Q: What surface of the target does the binder cover?

A: A mostly helical patch with a short adjoining loop, where charged side chains mix with small and hydrophobic ones. The target is an ABM domain-containing protein from the SAR202 cluster, possibly just one domain of it, and the binder is an antibody Fv.

Q: Here is the target: MAHVLVKFSVESYAKWRPMFNANESFRAQAGCQSAQVFRDGNNPFEILVLFEWDELENARKFSTSPELKAAMEESGVKGEAQFNFLHEV

And here is the starting Fv: VH: EVKLEESGGGLVQPGGSMKLSCAASGFTFSSPFINWVRQSPEKGLEWVAEIIVMRYIYAIYYAESVKERFTILRDDSKSSVYLQMNSLRAEDTGIYYCSRPVYDSERDDFFGMIVWGAGTTVTVSS VL: DIQMTQSPTSLSASVGETVTITCRTSENVEGLLTWYQQKQGKSPQVLVYNADNLADGVPSRFSGSGSGTQYSLKINSLQPEDFGTYYCQHTLNPPYTFGGGTKLEIK

Predicted starting complex, target first:
């Protein structure tokens, strides 16, 4: 089981959250197993998501897909997302 | 002015089929989220189905009570959403509404208004 | 499914009073909660969206508040046109369940 921590800013949580939910099946087909969503305690427009993936290779492929890029733009993600591909230690 | 109009309701026997329509007028059909909601005296308001269509997103959700019997369809060329209802049961009786959130693309701001139609009545009776 | 519990089920109040209707959710709905007013024979109309945002054209005597699993709709200085049934609904994820409703009657 591999983990990916993603951090990004959004224009509106209420806009972003339903669109994020709508993409669950798309992520699952790519190898995503679960997602846990956090809002930054000091800046409510900063979002962190901790994903579980079947393999880091699948997560890396998904992270650069044009479909994900379009989904992030449509849901109001501002700027670039920071991806951290993690091994459990 | 944004308007939604439901149609296609009426009387139907148990086990029958019916197709409801939701037509948008006064604007291009631009909302990615369209929902069906029903209302009865016994159950109150009950969410039925949702279709989400965006450039790279296509998602459909159903309430468990209607899953595998109802099919939601969207035709943007006709500014319409449909609810195909099969294997109808007495508990499906109610007023059916379509609804959508309003997304203001000029402001890139979400949900300045949520629009409901006037409803169409479905009666499932022997 | 997220259970939505409205209280009270019914309420009688006089013109000019302040009333509060509550909605408790079985899970955190993250502020994604909508309040509706429904008058007899009409479709529901949005009053408040995303917990505390007043919909366009709704009088300022209406306000929403809350977070997590507890939400409230407050009506200040109740007017005769405010009677009807009020519903809450969450929009976090399907199924987007509704509360059972609160019938507001004017004395």
């Amino acid at each position: 089981m591999a983990h990916v921590l993603v951090k990004f800013s959004v224009e509106s949580y209420a806009k972003w959250r339903p669109m994020f939910n709508a993409n669950e099946s798309f992520r699952a087909q790519a190898g995503c197993q679960s997602a846990q969503v956090f809002r930054d305690g000091n800046n409510p427009f900063e979002i962190l998501v901790l994903f579980e993936w079947d393999e880091l290779e699948n997560a890396r492929k998904f992270s650069t897909s044009p479909e994900l890029k379009a989904a992030m733009e449509e849901s109001g993600v501002k700027g670039e997302a920071q991806f951290n591909f993690l091994h459990e230690v | 002015e944004v308007k939604l109009e439901e149609s296609g309701g009426g009387l139907v026997q148990p086990g029958g089929s019916m197709k409801l329509s939701c037509a948008a007028s006064g604007f291009t059909f631009s909302s990615p989220f369209i929902n069906w909601v029903r209302q009865s005296p016994e159950k109150g308001l009950e969410w039925v189905a949702e279709i989400i269509v965006m450039r790279y997103i296509y998602a459909i959700y159903y309430a468990e009570s209607v899953k595998e019997r109802f099919t939601i369809l969207r035709d943007d060329s006709k500014s319409s959403v449909y609810l195909q209802m099969n294997s109808l049961r007495a508990e499906d009786t109610g007023i059916y509404y379509c609804s959508r959130p309003v997304y203001d693309s000029e402001r890139d701001d979400f949900f300045g208004m949520i629009v409901w139609g006037a409803g169409t009545t479905v009666t499932v009776s022997s | 499914d997220i259970q939505m519990t409205q209280s009270p089920t019914s309420l009688s109040a006089s013109v000019g009073e302040t009333v509060t209707i509550t909605c408790r959710t079985s899970e955190n709905v993250e502020g994604l909660l909508t309040w509706y007013q429904q008058k007899q024979g009409k479709s529901p109309q949005v009053l408040v969206y995303n917990a505390d945002n007043l919909a366009d054209g709704v009088p300022s005597r209406f306000s929403g508040s809350g977070s997590g699993t507890q939400y409230s709709l407050k009506i200040n200085s109740l007017q005769p046109e405010d009677f009807g049934t009020y519903y809450c609904q969450h929009t976090l994820n399907p199924p987007y369940t509704f509360g059972g409703g609160t019938k507001l009657e004017i004395k």

How should I read the residue numbers and the results?

A: Numbering runs sequentially along each chain, without an antibody numbering scheme. Binder residues carry HC for heavy chain or LC for light chain, and unprefixed residues are the target's. Each round is compared with the template, the best design so far. All structures and effects are computed, and none is confirmed by experiment.

Q: What does HC F110N do?

A: Predicted affinity is much higher, and this variant becomes the template. In CDR-H3, HC F110 lies against the target's K15, whereas the asparagine has no lasting contact. Instead, neighbouring HC F111 settles against A14 and K15. Removing one ring may let the loop present the other more favorably.

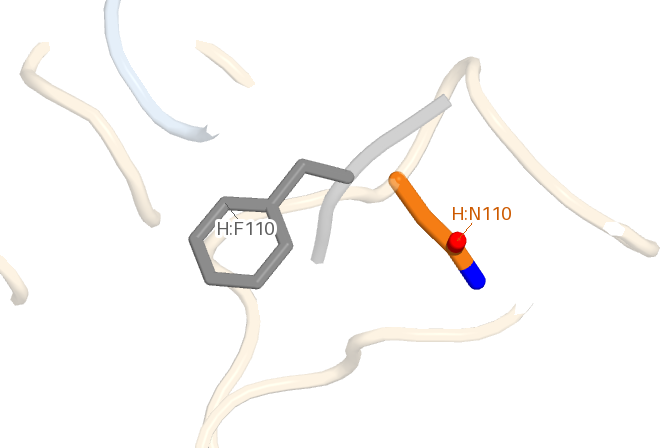
HC F110N, with the old binder overlaid on the new pose and no target residue near enough to draw; close-ups show old side chains in gray, new ones in orange and target residues in blue. Only one of the repeated predictions is pictured each time, with dashes for its possible hydrogen bonds; some don't hold up in repeat predictions, and the text doesn't count them.

Q: And HC Y56F, in CDR-H2?

A: It is predicted to be tolerated, with no real change, so the template stays. Both rings rest on the target's E67 and A70, suggesting that the tyrosine hydroxyl adds little.

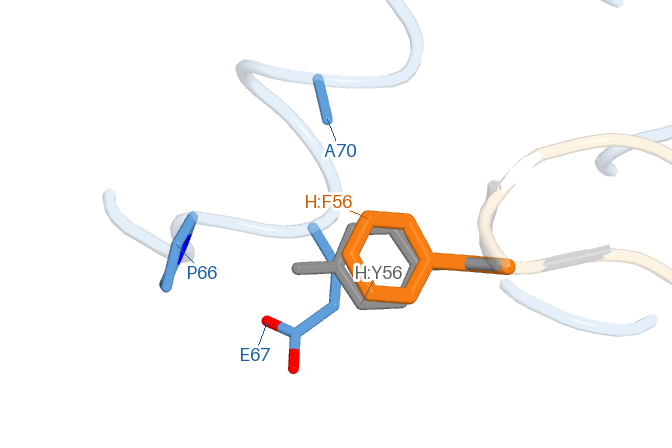
HC Y56F beside target residues P66, E67 and A70.

Q: What about HC M54L in the same loop?

A: This substitution is predicted to be advantageous and is carried forward. Leucine touches the target's M19 and E74, just as methionine does, while HC F111 trades A14 for S12. The contacts do not clearly explain the gain, though a less flexible hydrophobic side chain may fill the same space at a lower entropic cost.

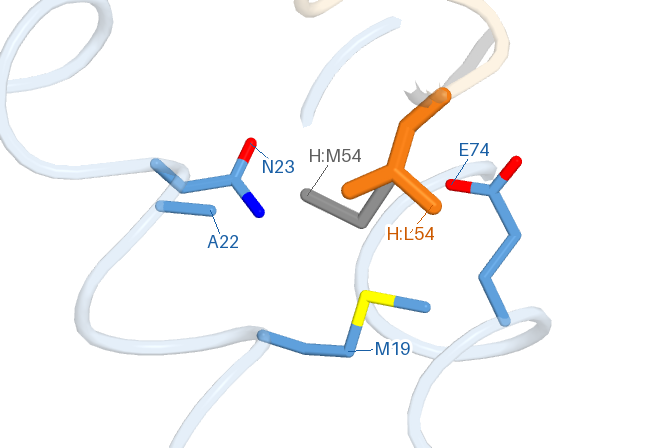
HC M54L with target residues M19, A22, N23 and E74.

Q: How does HC I52V + HC S105K fare?

A: The pair is expected to help, and both join the template. In CDR-H2, the shorter valine only grazes A22, which isoleucine sits against. In CDR-H3, serine has no stable partner, but lysine forms a salt bridge with the target's E11, and the like-charge approach of HC D108 to E11 disappears. HC F111 also reaches E11, while HC Y103 gains contact with P18 and a backbone hydrogen bond to K15. Better charge matching is a plausible cause, but neither substitution is tested alone.

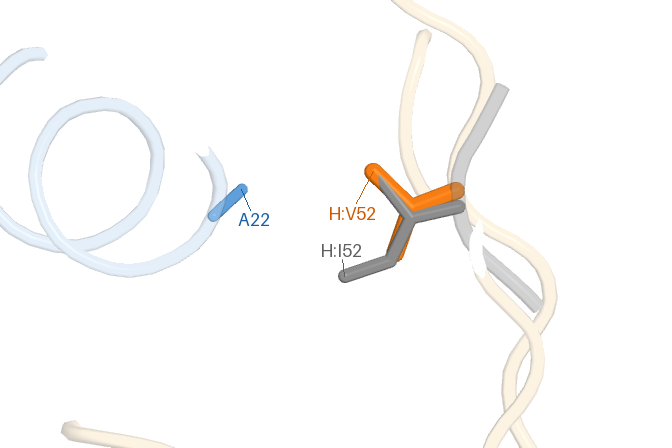
HC I52V next to target residue A22.

Q: What happens with HC R55L + HC D109V?

A: Predicted affinity is far lower, and the template is kept. In the template, HC R55 of CDR-H2 leans on A70 and makes a backbone hydrogen bond to E74, while HC D109 of CDR-H3 has no persistent target contact. The variant cannot be placed reliably on the target, so its contacts are unknown, and this round cannot apportion the loss.

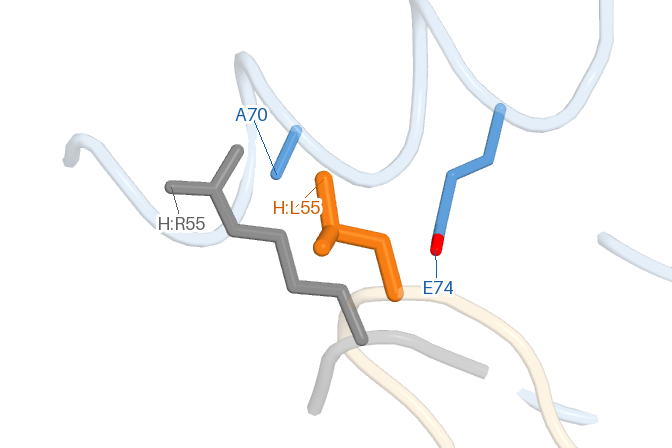
HC R55L, overlaid on the template's pose, with target residues A70 and E74.

Q: And HC D109V alone?

A: It is predicted to be severely damaging, again leaving the binding position uncertain. It could therefore account for the previous result by itself. Lost target contacts offer no explanation, since the aspartate makes no regular ones. It may support the shape of CDR-H3 in a way that a hydrophobic, beta-branched valine cannot.

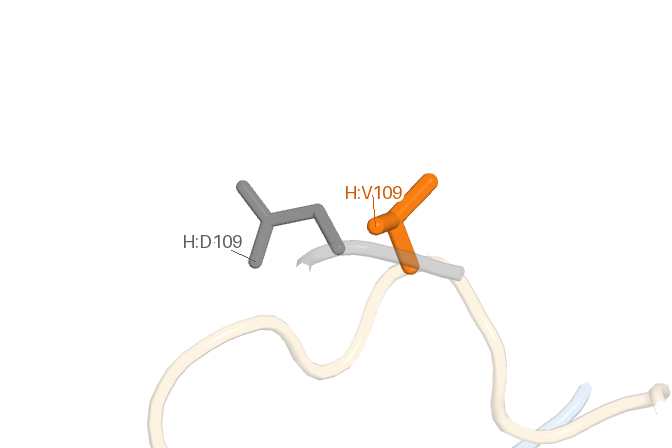
HC D109V, with no target residue near enough to draw.

Q: What does HC Y56N give?

A: Predicted affinity is lower. Asparagine only brushes E67 and loses A70. HC R55 exchanges its backbone hydrogen bond to E74 for a salt bridge, and HC Y103 loses its hydrogen bond to K15. Since phenylalanine is tolerated here, the broad ring seems to be what this part of the target favors.

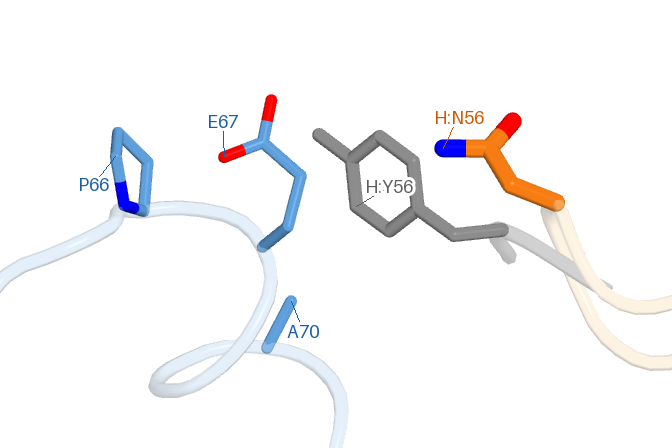
HC Y56N near target residues P66, E67 and A70.

Q: How about HC L54V + HC Y56H?

A: Together they are expected to hurt badly. The template's HC L54 meets M19 and E74, and HC Y56 covers E67 and A70, but no dependable arrangement emerges for the variant. Valine has less reach, and histidine is smaller and more polar than tyrosine, so either or both could undermine the fit of CDR-H2.

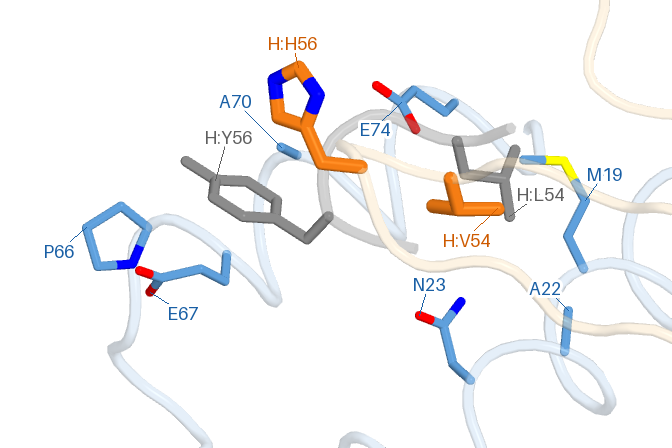
HC L54V + HC Y56H among target residues M19, A22, N23, P66, E67, A70 and E74.

Q: On the light chain, what is the effect of LC L92I?

A: It is predicted to be damaging. This CDR-L3 position keeps its backbone hydrogen bond to the target's N21 but no longer rests against R17. Isoleucine has the same mass as leucine, yet branches nearer the backbone, which probably suits the arginine's long side chain less well.

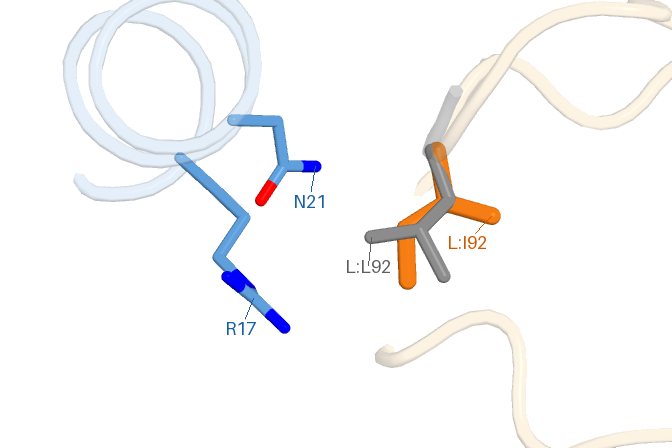
LC L92I with target residues R17 and N21.

Q: And HC F33Y, in CDR-H1?

A: A large drop in affinity is predicted. HC F33 nestles against the target's P18, M19 and A22, whereas the tyrosine variant has no trustworthy placement. That patch is nonpolar, so an added hydroxyl may be crowded or buried without a partner. The same small chemical difference that matters little at HC 56 appears costly here.

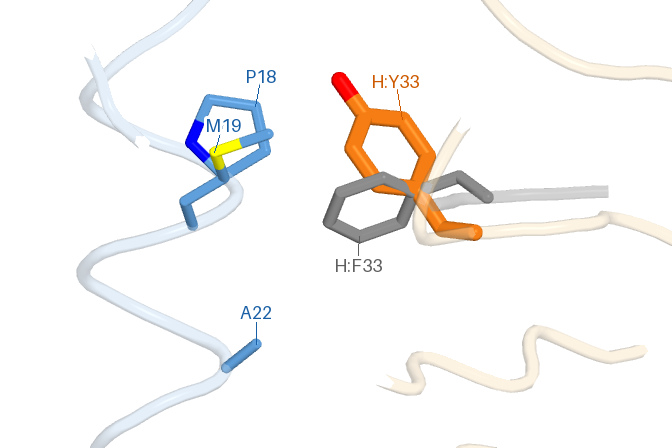
HC F33Y facing target residues P18, M19 and A22.

Q: What comes of HC I57N + HC D109V?

A: The combination is expected to hurt greatly. In CDR-H2, HC I57 lies against A22 and N23. Asparagine hydrogen-bonds to N23 and the backbone of A22, and touches F26, while HC V109 skims E11 and S12. HC V52 gains contact with A22 and HC F111 with M19, but HC Y103 loses K15 hydrogen bonding and its hold on P18 and M19. Because HC D109V is so unfavorable alone, this says little about the asparagine.

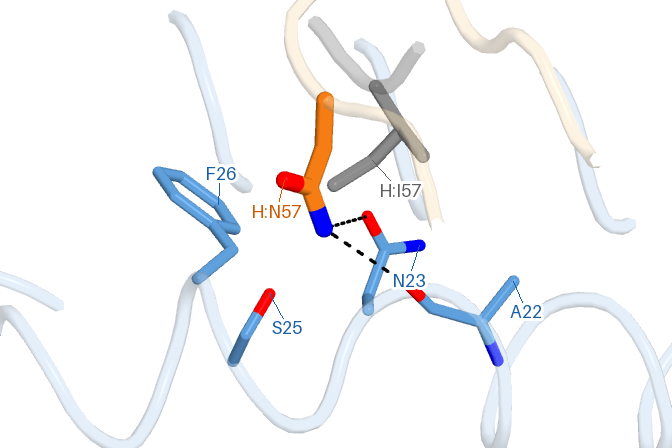
HC I57N with target residues A22, N23, S25 and F26.

Q: What about HC R55L + HC I57N?

A: Predicted affinity is lower than the template's. HC L55 retains the backbone hydrogen bond to E74 but gives up A70. HC N57 bonds to the backbone of A22 and meets F26, and both HC V52 and HC A59 close in on A22. HC Y103 loses the same interactions as in the last round. Local gains may be outweighed by these losses, though the two substitutions cannot be separated.

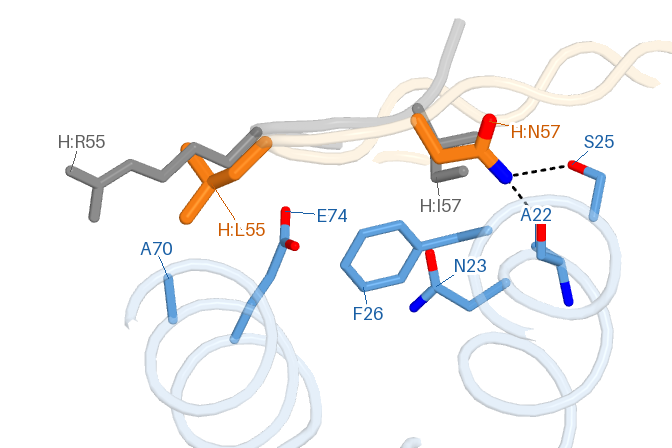
HC I57N + HC R55L with target residues A22, N23, S25, F26, A70 and E74.

Q: And HC I57N + LC Y96R?

A: This pairing is predicted to be damaging. HC N57 hydrogen-bonds to S25 and the backbone of A22, and again touches F26. In CDR-L3, LC Y96 has no consistent target contact, and arginine only just reaches P18. HC Y103 once more loses those interactions with K15, P18 and M19. That happens in all three variants with HC I57N, hinting that the asparagine shifts how the Fv sits, although it is never tested alone.

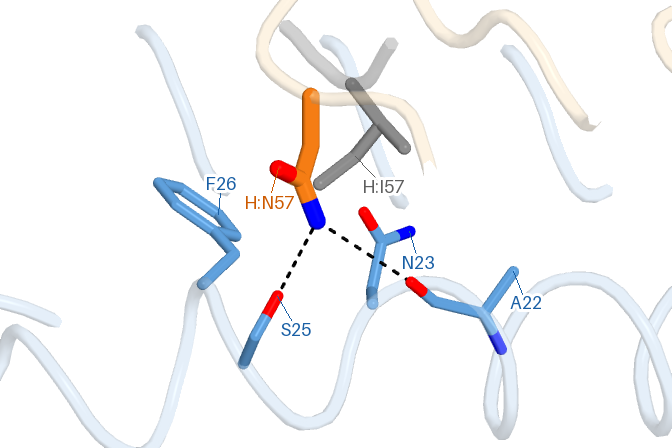
HC I57N alongside target residues A22, N23, S25 and F26.

Q: How does LC N50F do?

A: It is expected to hurt substantially. LC N50, in CDR-L2, makes only glancing contact with the target's A14, and with phenylalanine the complex has no well-determined geometry. There may be too little room for a ring, but the contacts cannot establish that.

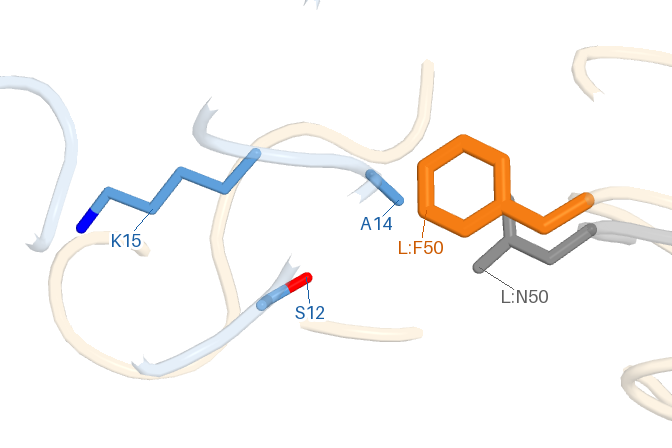
LC N50F, overlaid on the template's pose, with target residues S12, A14 and K15.

Q: What does LC L92Y do?

A: Predicted affinity is much lower. Tyrosine preserves leucine's contact with R17 and the backbone hydrogen bond to N21, and even adds a hydrogen bond to R17. Across the interface, however, HC R55 loses its hydrogen bond to E74, and HC Y103 loses both its bond to K15 and its contact with P18. The larger ring may nudge the heavy chain out of place.

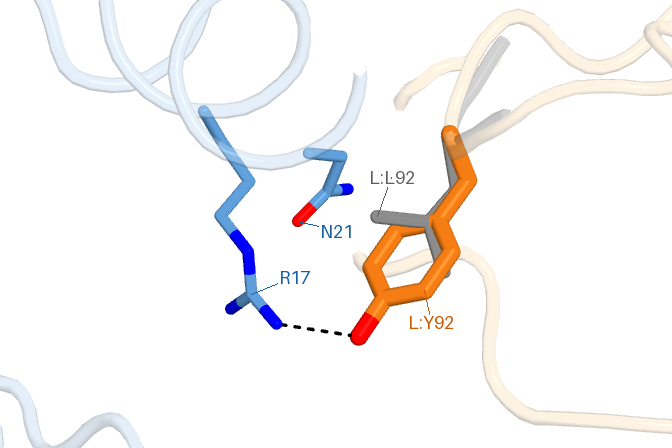
LC L92Y beside target residues R17 and N21.

Q: Which design comes out best overall?

A: The template from round four, carrying HC I52V + HC M54L + HC S105K + HC F110N. Its predicted affinity is far higher than the starting design's, and the modelled interface is moderately confident.

Its sequence is: VH: EVKLEESGGGLVQPGGSMKLSCAASGFTFSSPFINWVRQSPEKGLEWVAEIVVLRYIYAIYYAESVKERFTILRDDSKSSVYLQMNSLRAEDTGIYYCSRPVYDKERDDNFGMIVWGAGTTVTVSS VL: DIQMTQSPTSLSASVGETVTITCRTSENVEGLLTWYQQKQGKSPQVLVYNADNLADGVPSRFSGSGSGTQYSLKINSLQPEDFGTYYCQHTLNPPYTFGGGTKLEIK

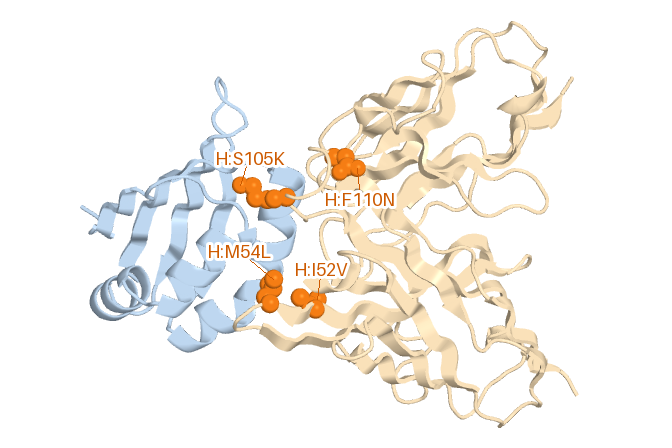
The whole final complex, with the target in pale blue, the binder in pale orange and side chains that differ from the start as orange spheres.

Q: So what does this target want from a binder?

A: The predictions favor nonpolar cover over the target's P18, M19 and A22, supplied by HC P32, HC F33, HC L54, HC I57 and HC Y103. They prefer phenylalanine to tyrosine at HC 33 and leucine to methionine at HC 54. Against E67 and A70, either tyrosine or phenylalanine serves at HC 56, with HC R55 beside it reaching A70 and E74.

Around E11, S12 and K15, they favor asparagine over phenylalanine at HC 110, with HC F111 providing the ring. A positive HC K105 complements E11, though its benefit is seen only together with HC I52V. On the light chain, LC E30 engages Y13 and pairs with R17, LC L32 covers A14 and R17, and LC 92 does best as leucine.

They disfavor valine at HC 109, asparagine at HC 56, bulky rings at LC 50 or LC 92, and every tested combination containing HC I57N. An extra hydrogen bond does not appear worthwhile when it comes with HC Y103 losing its hold on the target.